Antibody Fv design against an Asl1-like glycosyl hydrolase domain

The starting antibody covers a helical patch, the neighboring loops and the N-terminal segment of its target, an Asl1-like glycosyl hydrolase catalytic domain-containing protein from the Pseudomonas syringae group. This surface mixes charged and hydrophobic side chains. All structures and binding outcomes here are computed predictions, not measurements.

Target: MARCLLHSVPGHEPGRDPRIDYLAFHWYDYGLSGMLDRLSKYGKPFWVTEFANWHALDDGMQIDSVEKQKQQMADMVATLEQRADVFRYAWFTGRMNPDPHFSSLLNNEGQLTELGQYYLSLPHSE

Starting Fv: VH: QVQLVQSGAEVKKPGSSVKVSCKASGYSIRDYSHHWVRQAPGQGLEWIGYIFPFLGLTEYNQKFKDKATITADESTNTAYMELSSLRSEDTAVYYCARELGLFLYWGQGTLVTVSS VL: DIQMTQSPSTLSASVGDRVTITCSASSSVKEVHWYQQKPGKAPKLLIYTTSNRASGVPARFSGSGSGTEFTLTISSLQPDDFATYYCHQNSGGLDTFGQGTKVEVK

Computed backbone of the complex, before any changes:
Amino acid sequence: MARCLLHSVPGHEPGRDPRIDYLAFHWYDYGLSGMLDRLSKYGKPFWVTEFANWHALDDGMQIDSVEKQKQQMADMVATLEQRADVFRYAWFTGRMNPDPHFSSLLNNEGQLTELGQYYLSLPHSE
Amino acid sequence: QVQLVQSGAEVKKPGSSVKVSCKASGYSIRDYSHHWVRQAPGQGLEWIGYIFPFLGLTEYNQKFKDKATITADESTNTAYMELSSLRSEDTAVYYCARELGLFLYWGQGTLVTVSS
Amino acid sequence: DIQMTQSPSTLSASVGDRVTITCSASSSVKEVHWYQQKPGKAPKLLIYTTSNRASGVPARFSGSGSGTEFTLTISSLQPDDFATYYCHQNSGGLDTFGQGTKVEVK
Repeated sequence: MARCLLHSVPGHEPGRDPRIDYLAFHWYDYGLSGMLDRLSKYGKPFWVTEFANWHALDDGMQIDSVEKQKQQMADMVATLEQRADVFRYAWFTGRMNPDPHFSSLLNNEGQLTELGQYYLSLPHSE
Repeated sequence: QVQLVQSGAEVKKPGSSVKVSCKASGYSIRDYSHHWVRQAPGQGLEWIGYIFPFLGLTEYNQKFKDKATITADESTNTAYMELSSLRSEDTAVYYCARELGLFLYWGQGTLVTVSS
Repeated sequence: DIQMTQSPSTLSASVGDRVTITCSASSSVKEVHWYQQKPGKAPKLLIYTTSNRASGVPARFSGSGSGTEFTLTISSLQPDDFATYYCHQNSGGLDTFGQGTKVEVK
């Protein structure tokens, strides 16, 4: 599974294009907080365009239940909400079939899943 | 199964260099940060640095910046650490570890002995 | 760099004792991780993100703390628990370990 897709969106630097530079990436495993800290040396805000935990290695840490994914979602959303250098984030995904990591917010009938209801209940700041 | 297997013990003279390997199986080294940690005899764990091959990202503990060079070869799924200008104080067990905020998978360690 | 100081450096204890190890950071950190190491073996993850037990870790191990002060507690020491314990932090993109706490038989 691709763990990260990192790219820079052009932005403002002295003598350069005035658009904002972002580090945009996907994250599908443990360690989001640590990775954000390591990337902070580049001095750019983050756009986490897709995230969930899809850890599938046979190491006892697999995300194989909705309860495990709810805990990961809560931890990752809290991390993203606490950081001043996070511009935007988006959970992946709306609907996925098969959904072996219980990351779908909607079922096949377009209704909120248990995870989708949980996502809407999490603290959000402006 | 996820495994990290390190190269065998080395005995080196002062002033020489050594390159320790860490072969991963069960995953691609491209997708994870790989750290090196040393432990001198009777001492604690000391972080050396890491590589994240996907991003080409490396960081070093300032103490080791002129001592250690961390690299990876994705074609062999192997991380490396080279230590230069070895001194007797560099005698230690050197561990590699895969990390995403957690040290879940450690290699077995490689003893490097620097004898005068 | 953030320094991690463990207390005590060495602890003599008996089976059944409640053991508490502290880890103090020189500045605020988000979380710590705890490792157990036995002689001749690689470190083993016990606690991640301050309070979560890694897979297969007995319930007698617990972690807590925030800011600059963190603890590892063994509620009733067992023979398998005589080992050296390390805290670890990676806030700010650089890693540091505490100097270690050796738990040895009294």

H: and L: mark the binder's heavy and light chains, and unprefixed residues belong to the target. Numbering is sequential along each chain. Each step modifies the incumbent, the best design so far, and is compared with it.

Step 1. Here is what H:L100T, L:R53L and L:D95S do to this binder: they sharply lower predicted affinity. Originally H:Leu100 in CDR-H3 packs against Asp29, L:Asp95 in CDR-L3 forms a salt bridge with Arg38, and L:Arg53 has no stable contact. The variant cannot be placed reliably, so lost packing or charge pairing is only a possible cause. The starting design remains the incumbent.

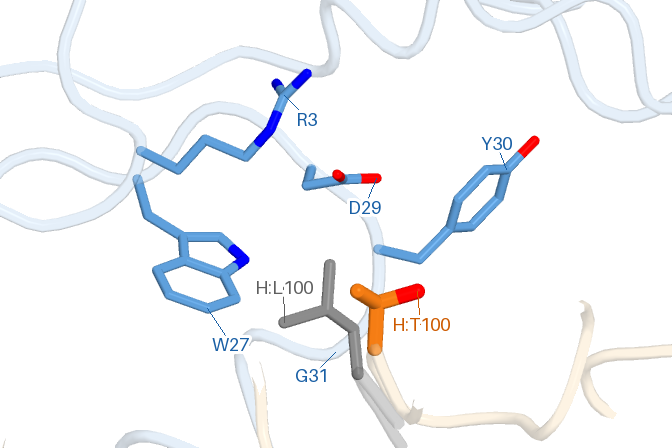
H:L100T near Asp29 and Tyr30, with the old side chain gray, the new one orange and target residues blue. The close-ups each come from a single predicted structure, whose polar contacts are dashed; the discussion ignores those that don't recur across predictions.

Step 2. Introducing H:S33P and L:E31S raises predicted binding. In CDR-H1, H:Pro33 rests against Met35, where serine made no lasting contact; its nonpolar ring plausibly suits methionine. Neither L:Glu31 nor L:Ser31 engages the target, but L:Lys30 gains a salt bridge to Asp37 and H:Glu99 now packs against Arg38. Both replacements carry forward.

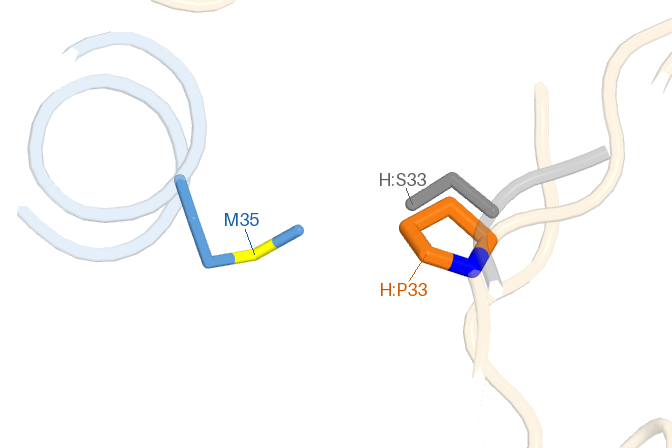
H:S33P beside Met35.

Step 3. The predicted binding change for H:D31V with L:S55N is a decrease. H:Val31 only grazes Ala2, as aspartate did, and L:Asn55 in CDR-L2 lies against Gly60, as serine did. These contacts do not explain the decline. The incumbent stays.

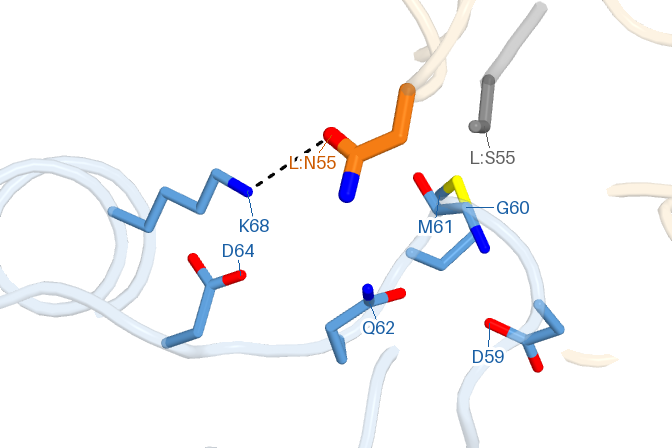
L:S55N near Asp59, Gly60 and Met61.

Step 4. Due to H:F54S and L:S91A, the modelled interaction is undermined. H:Phe54 in CDR-H2 covers Cys4, Leu5 and Leu6, a hydrophobic stretch that small, polar serine probably cannot bury. L:Ala91 just brushes Asp37, as serine did, while the L:Lys30 salt bridge to Asp37 disappears. Neither replacement is kept.

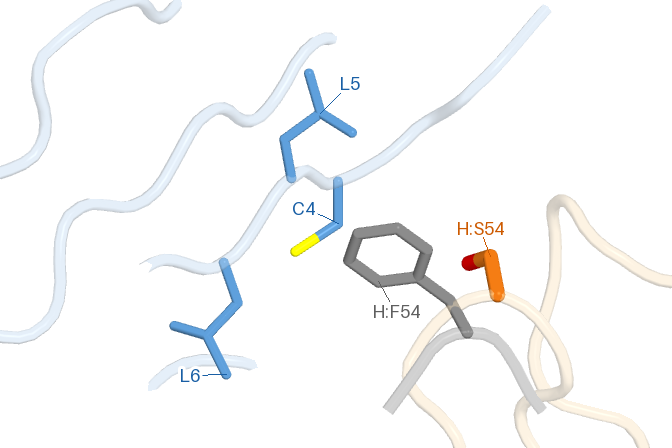
H:F54S beside Cys4, Leu5 and Leu6.

Step 5. Here is what H:F103Y and L:R53L do: they raise predicted affinity. H:Tyr103 in CDR-H3 packs against Met61, which phenylalanine did not steadily reach, while L:Leu53 stays off the target like the arginine before it. The pose shifts, bringing H:Val2 onto Asp59 and both H:Tyr27 and H:Tyr32 onto Leu57. H:Pro33 leaves Met35, and H:Leu57 and H:Glu59 release Lys41. Better packing on the target's loops appears to outweigh these losses, and the variant becomes the incumbent.

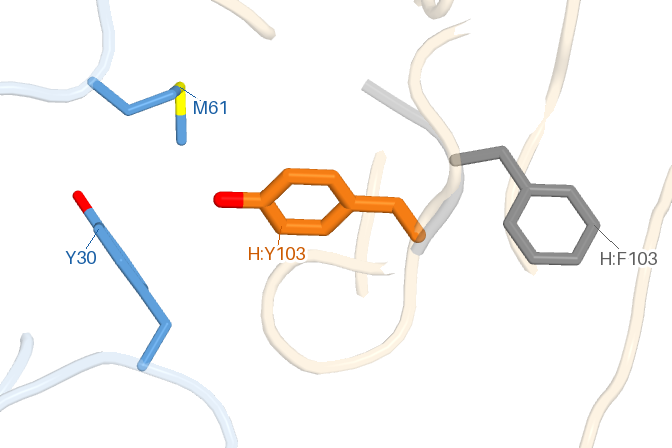
H:F103Y near Tyr30 and Met61, with the old binder laid onto the new pose.

Step 6. Introducing H:Y32P and H:Y103K greatly lowers predicted binding. H:Tyr32 hydrogen-bonds to Asp29 and packs against it and Leu57; proline, lacking the hydroxyl and the reach, merely grazes Arg3. H:Lys103 hardly meets Met61, which likely favors an aromatic face over a flexible, charged chain. L:Tyr48 also loses Met61, and CDR-H2 loses packing on Met35 and Arg38. The incumbent stands.

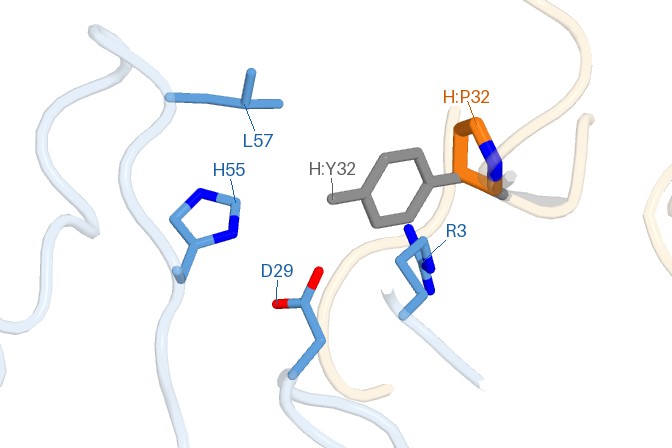
H:Y32P near Arg3, Asp29, His55 and Leu57.

Step 7. For H:F52E, H:E99D and H:Y105G, the expected binding change is a large decrease. H:Phe52 in CDR-H2 lies against Met35 and Arg38, whereas glutamate holds neither, despite a charge complementary to arginine. H:Asp99 preserves the salt bridge to Arg38, and H:105 has no stable contact before or after. Neighboring packing on Met35 and Arg38 also goes, suggesting that charge cannot substitute for nonpolar cover here. All three are discarded.

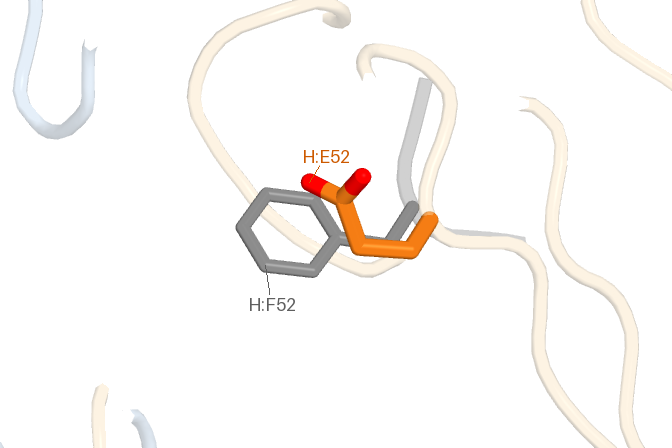
H:F52E, with the old binder laid onto the new pose and no target residue close enough to draw.

Step 8. Due to H:L100Y and L:N52K, the predicted interaction is severely undermined. H:Leu100 fits against Tyr30, His55 and Met61; tyrosine keeps His55 but trades the others for Leu57. L:Lys52 in CDR-L2 forms a salt bridge with Asp75, where asparagine only skimmed Gln71. The pose shifts and H:Tyr32 loses Asp29, perhaps because the ring at H:100 fits leucine's place poorly. The incumbent is retained.

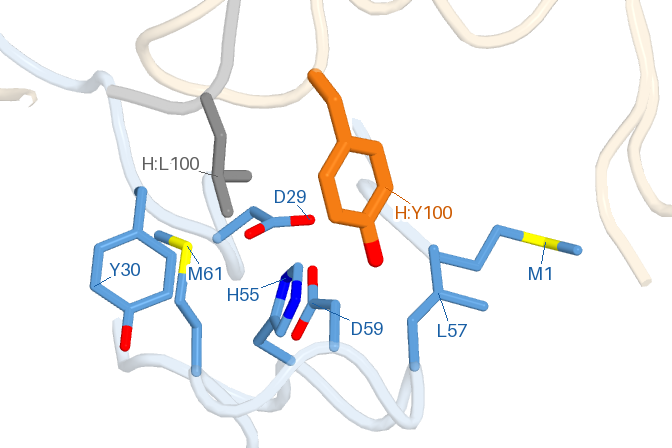
H:L100Y among Tyr30, His55, Leu57 and Met61.

Step 9. Here is what H:E99N and H:Y103W do: they sharply lower predicted affinity. Asparagine lacks the charge that pairs H:Glu99 with Arg38, and tryptophan may be too bulky where H:Tyr103 meets Met61. No reliable pose emerges, so both explanations remain inferences. The incumbent is unchanged.

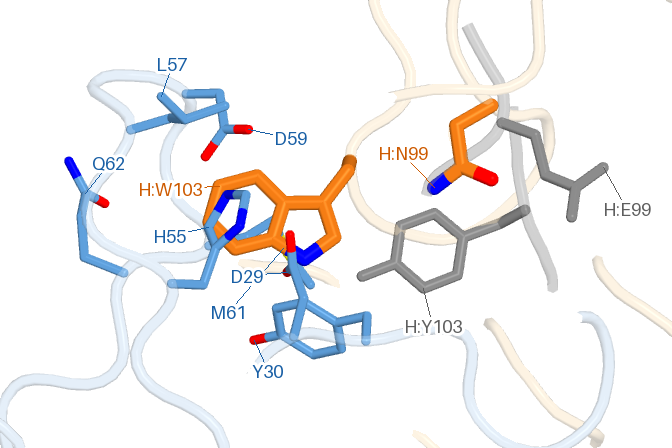
H:Y103W and H:E99N, with the variant laid onto the earlier pose and Tyr30, Asp59 and Met61 among the residues drawn.

Step 10. Introducing H:Y32S and H:F54I lowers predicted binding. H:Ser32 is probably too short to supply tyrosine's hydrogen bond to Asp29 or its packing on Leu57. H:Ile54 keeps phenylalanine's contact with Cys4 but loses Met35. In the shifted pose, CDR-H2 picks up Trp27 and Tyr42, while H:Val2 leaves Asp59 and H:Tyr27 leaves Leu57. Both replacements are dropped.

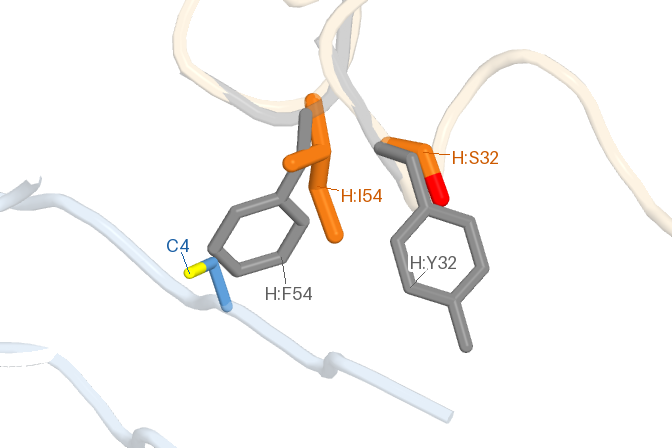
H:Y32S and H:F54I with Cys4, the old binder laid onto the new pose.

Step 11. The computed binding change for H:Y27D with H:Y32M is a large decrease. Both CDR-H1 tyrosines originally contact Leu57. After a shift in pose, H:Asp27 lies against Met1, and H:Met32 touches Ala2, Trp27 and Asp29 without the hydrogen bond. The new contacts apparently cannot replace two aromatic rings on leucine. The incumbent stays.

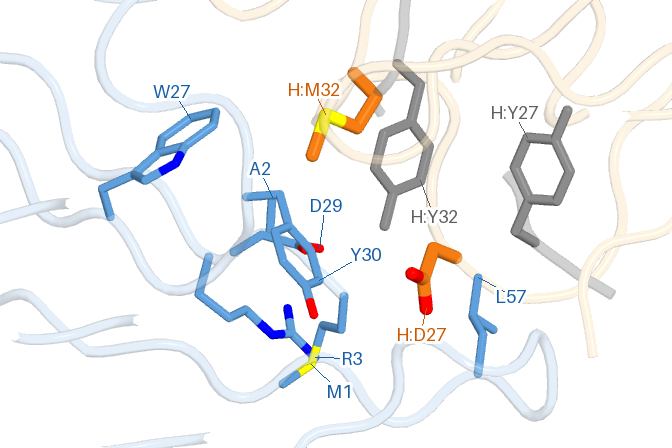
H:Y32M and H:Y27D near Met1, Ala2, Trp27, Asp29 and Leu57.

Step 12. Due to H:Y32K, H:Y50F and H:L57W, the predicted interaction is greatly weakened. They remove the ring that meets Asp29 and Leu57, delete the H:Tyr50 hydroxyl that hydrogen-bonds to Arg38, and enlarge a CDR-H2 side chain packed against that arginine. Any of these could matter, but the variant has no dependable pose to inspect. None is kept.

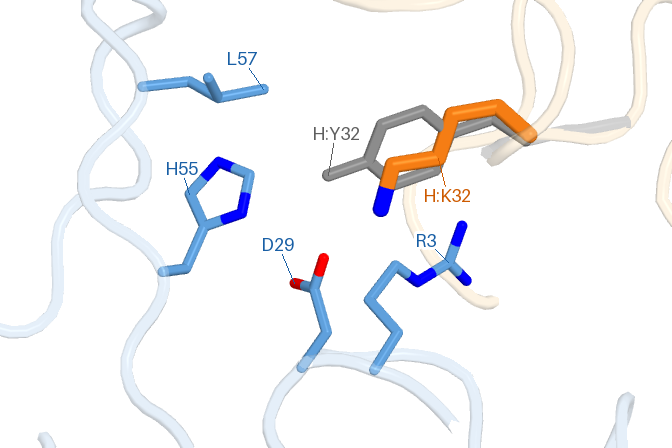
H:Y32K near Asp29 and Leu57, with the variant laid onto the earlier pose.

Step 13. Here is what H:L102H, L:S91Y and L:D95N do: they raise predicted affinity. None of these CDR-H3 and CDR-L3 positions holds a stable target contact before or after; the original L:Asp95 salt bridge is already absent in the incumbent. L:Tyr48 loses Met61, and the contacts leave the gain unexplained. All three carry forward.

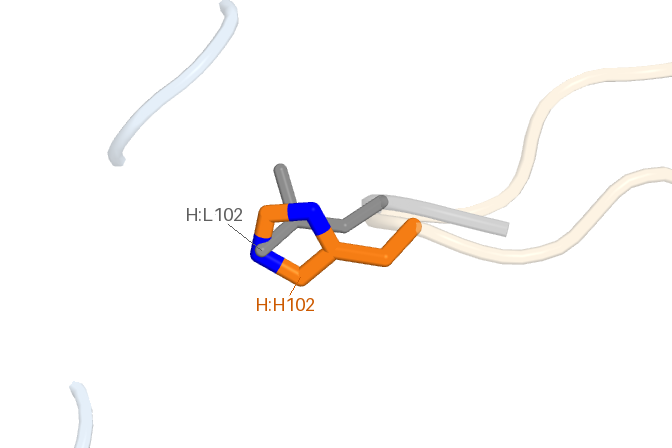
H:L102H, with no target residue close enough to draw.

Step 14. Introducing H:L100T, L:N52K and L:N95S lowers predicted binding. The shorter, more polar H:Thr100 keeps Tyr30 but gives up His55 and Met61, a likely cost, and H:Gln1 and H:Val2 lose contacts with Asp58. L:Lys52 packs against Gln71 and again pairs with Asp75, while H:His102 gains a hydrogen bond to the Gly34 backbone. L:95 stays clear of the target. The incumbent stands.

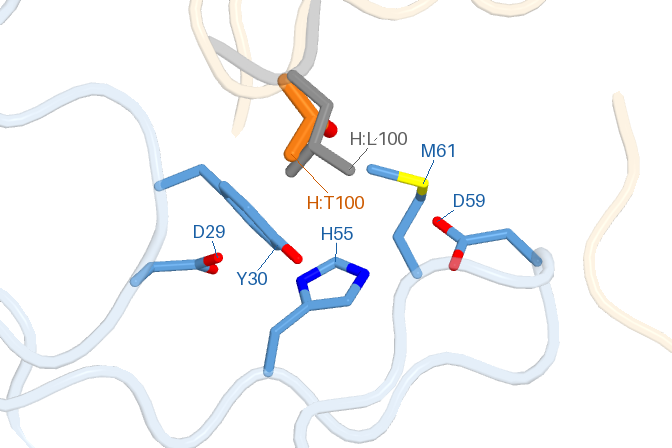
H:L100T near Tyr30, His55 and Met61.

Step 15. For H:L55Y, H:L100I and H:Y105L, the predicted binding change is a large decrease. H:Tyr55 in CDR-H2 keeps leucine's contact with Met35 but loses Arg38. H:Ile100 retains all of leucine's partners, while H:Leu105 loses tyrosine's faint contact with Asp59 and Met61. Although H:Tyr32 gains a hydrogen bond to His55, H:Pro33 leaves Arg38 and H:Phe54 leaves Met35, so disturbed packing on that helix may be responsible. The variant is set aside.

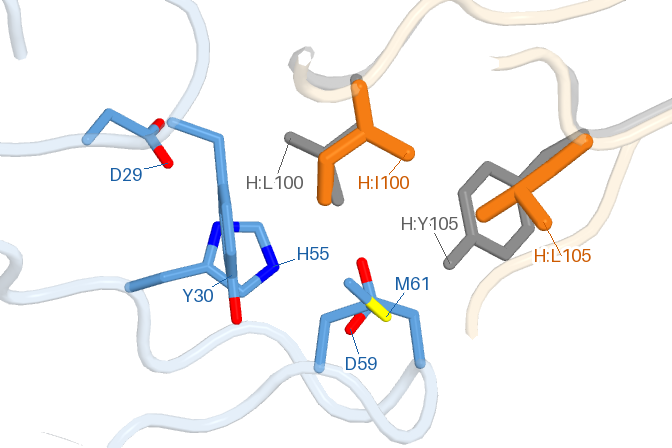
H:L100I and H:Y105L near Tyr30, His55, Asp59 and Met61.

The best design overall comes from step 13 and carries H:S33P, H:L102H, H:F103Y, L:E31S, L:R53L, L:S91Y and L:D95N. It is predicted to bind far better than the start, with a confidently modelled interface.

Final Fv: VH: QVQLVQSGAEVKKPGSSVKVSCKASGYSIRDYPHHWVRQAPGQGLEWIGYIFPFLGLTEYNQKFKDKATITADESTNTAYMELSSLRSEDTAVYYCARELGHYLYWGQGTLVTVSS VL: DIQMTQSPSTLSASVGDRVTITCSASSSVKSVHWYQQKPGKAPKLLIYTTSNLASGVPARFSGSGSGTEFTLTISSLQPDDFATYYCHQNYGGLNTFGQGTKVEVK

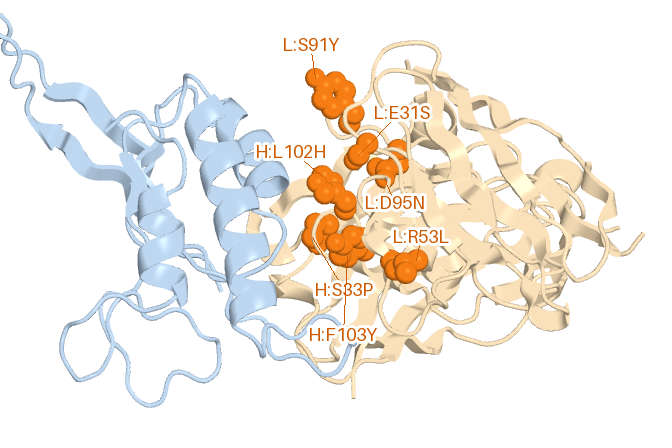
The final complex, with the target pale blue, the binder pale orange and side chains that differ from the start as orange spheres.

The predictions favor a heavy-chain interface spanning two patches, although every step combines replacements, so individual preferences are inferred. On the helix, Met35 and Arg38 suit aromatic and aliphatic cover from H:Pro33, H:Phe52, H:Phe54, H:Leu55 and H:Leu57. Arg38 also takes a hydrogen bond with H:Tyr50 and a salt bridge with H:Glu99.

On the loops, the predictions favor H:Tyr32 for bonding to Asp29 and sharing Leu57 with H:Tyr27, leucine at H:100 against Tyr30, His55 and Met61, and tyrosine at H:103 against Met61. H:Arg98 supplies a positive charge for Asp59, and H:Gln1 and H:Val2 hold Asp58.

They disfavor replacing H:Tyr32 or H:Leu100, removing the CDR-H2 phenylalanines, and putting lysine or tryptophan at H:103. Salt bridges to Lys41 or Asp75 appear not to be worth sacrificing the packing on these two patches.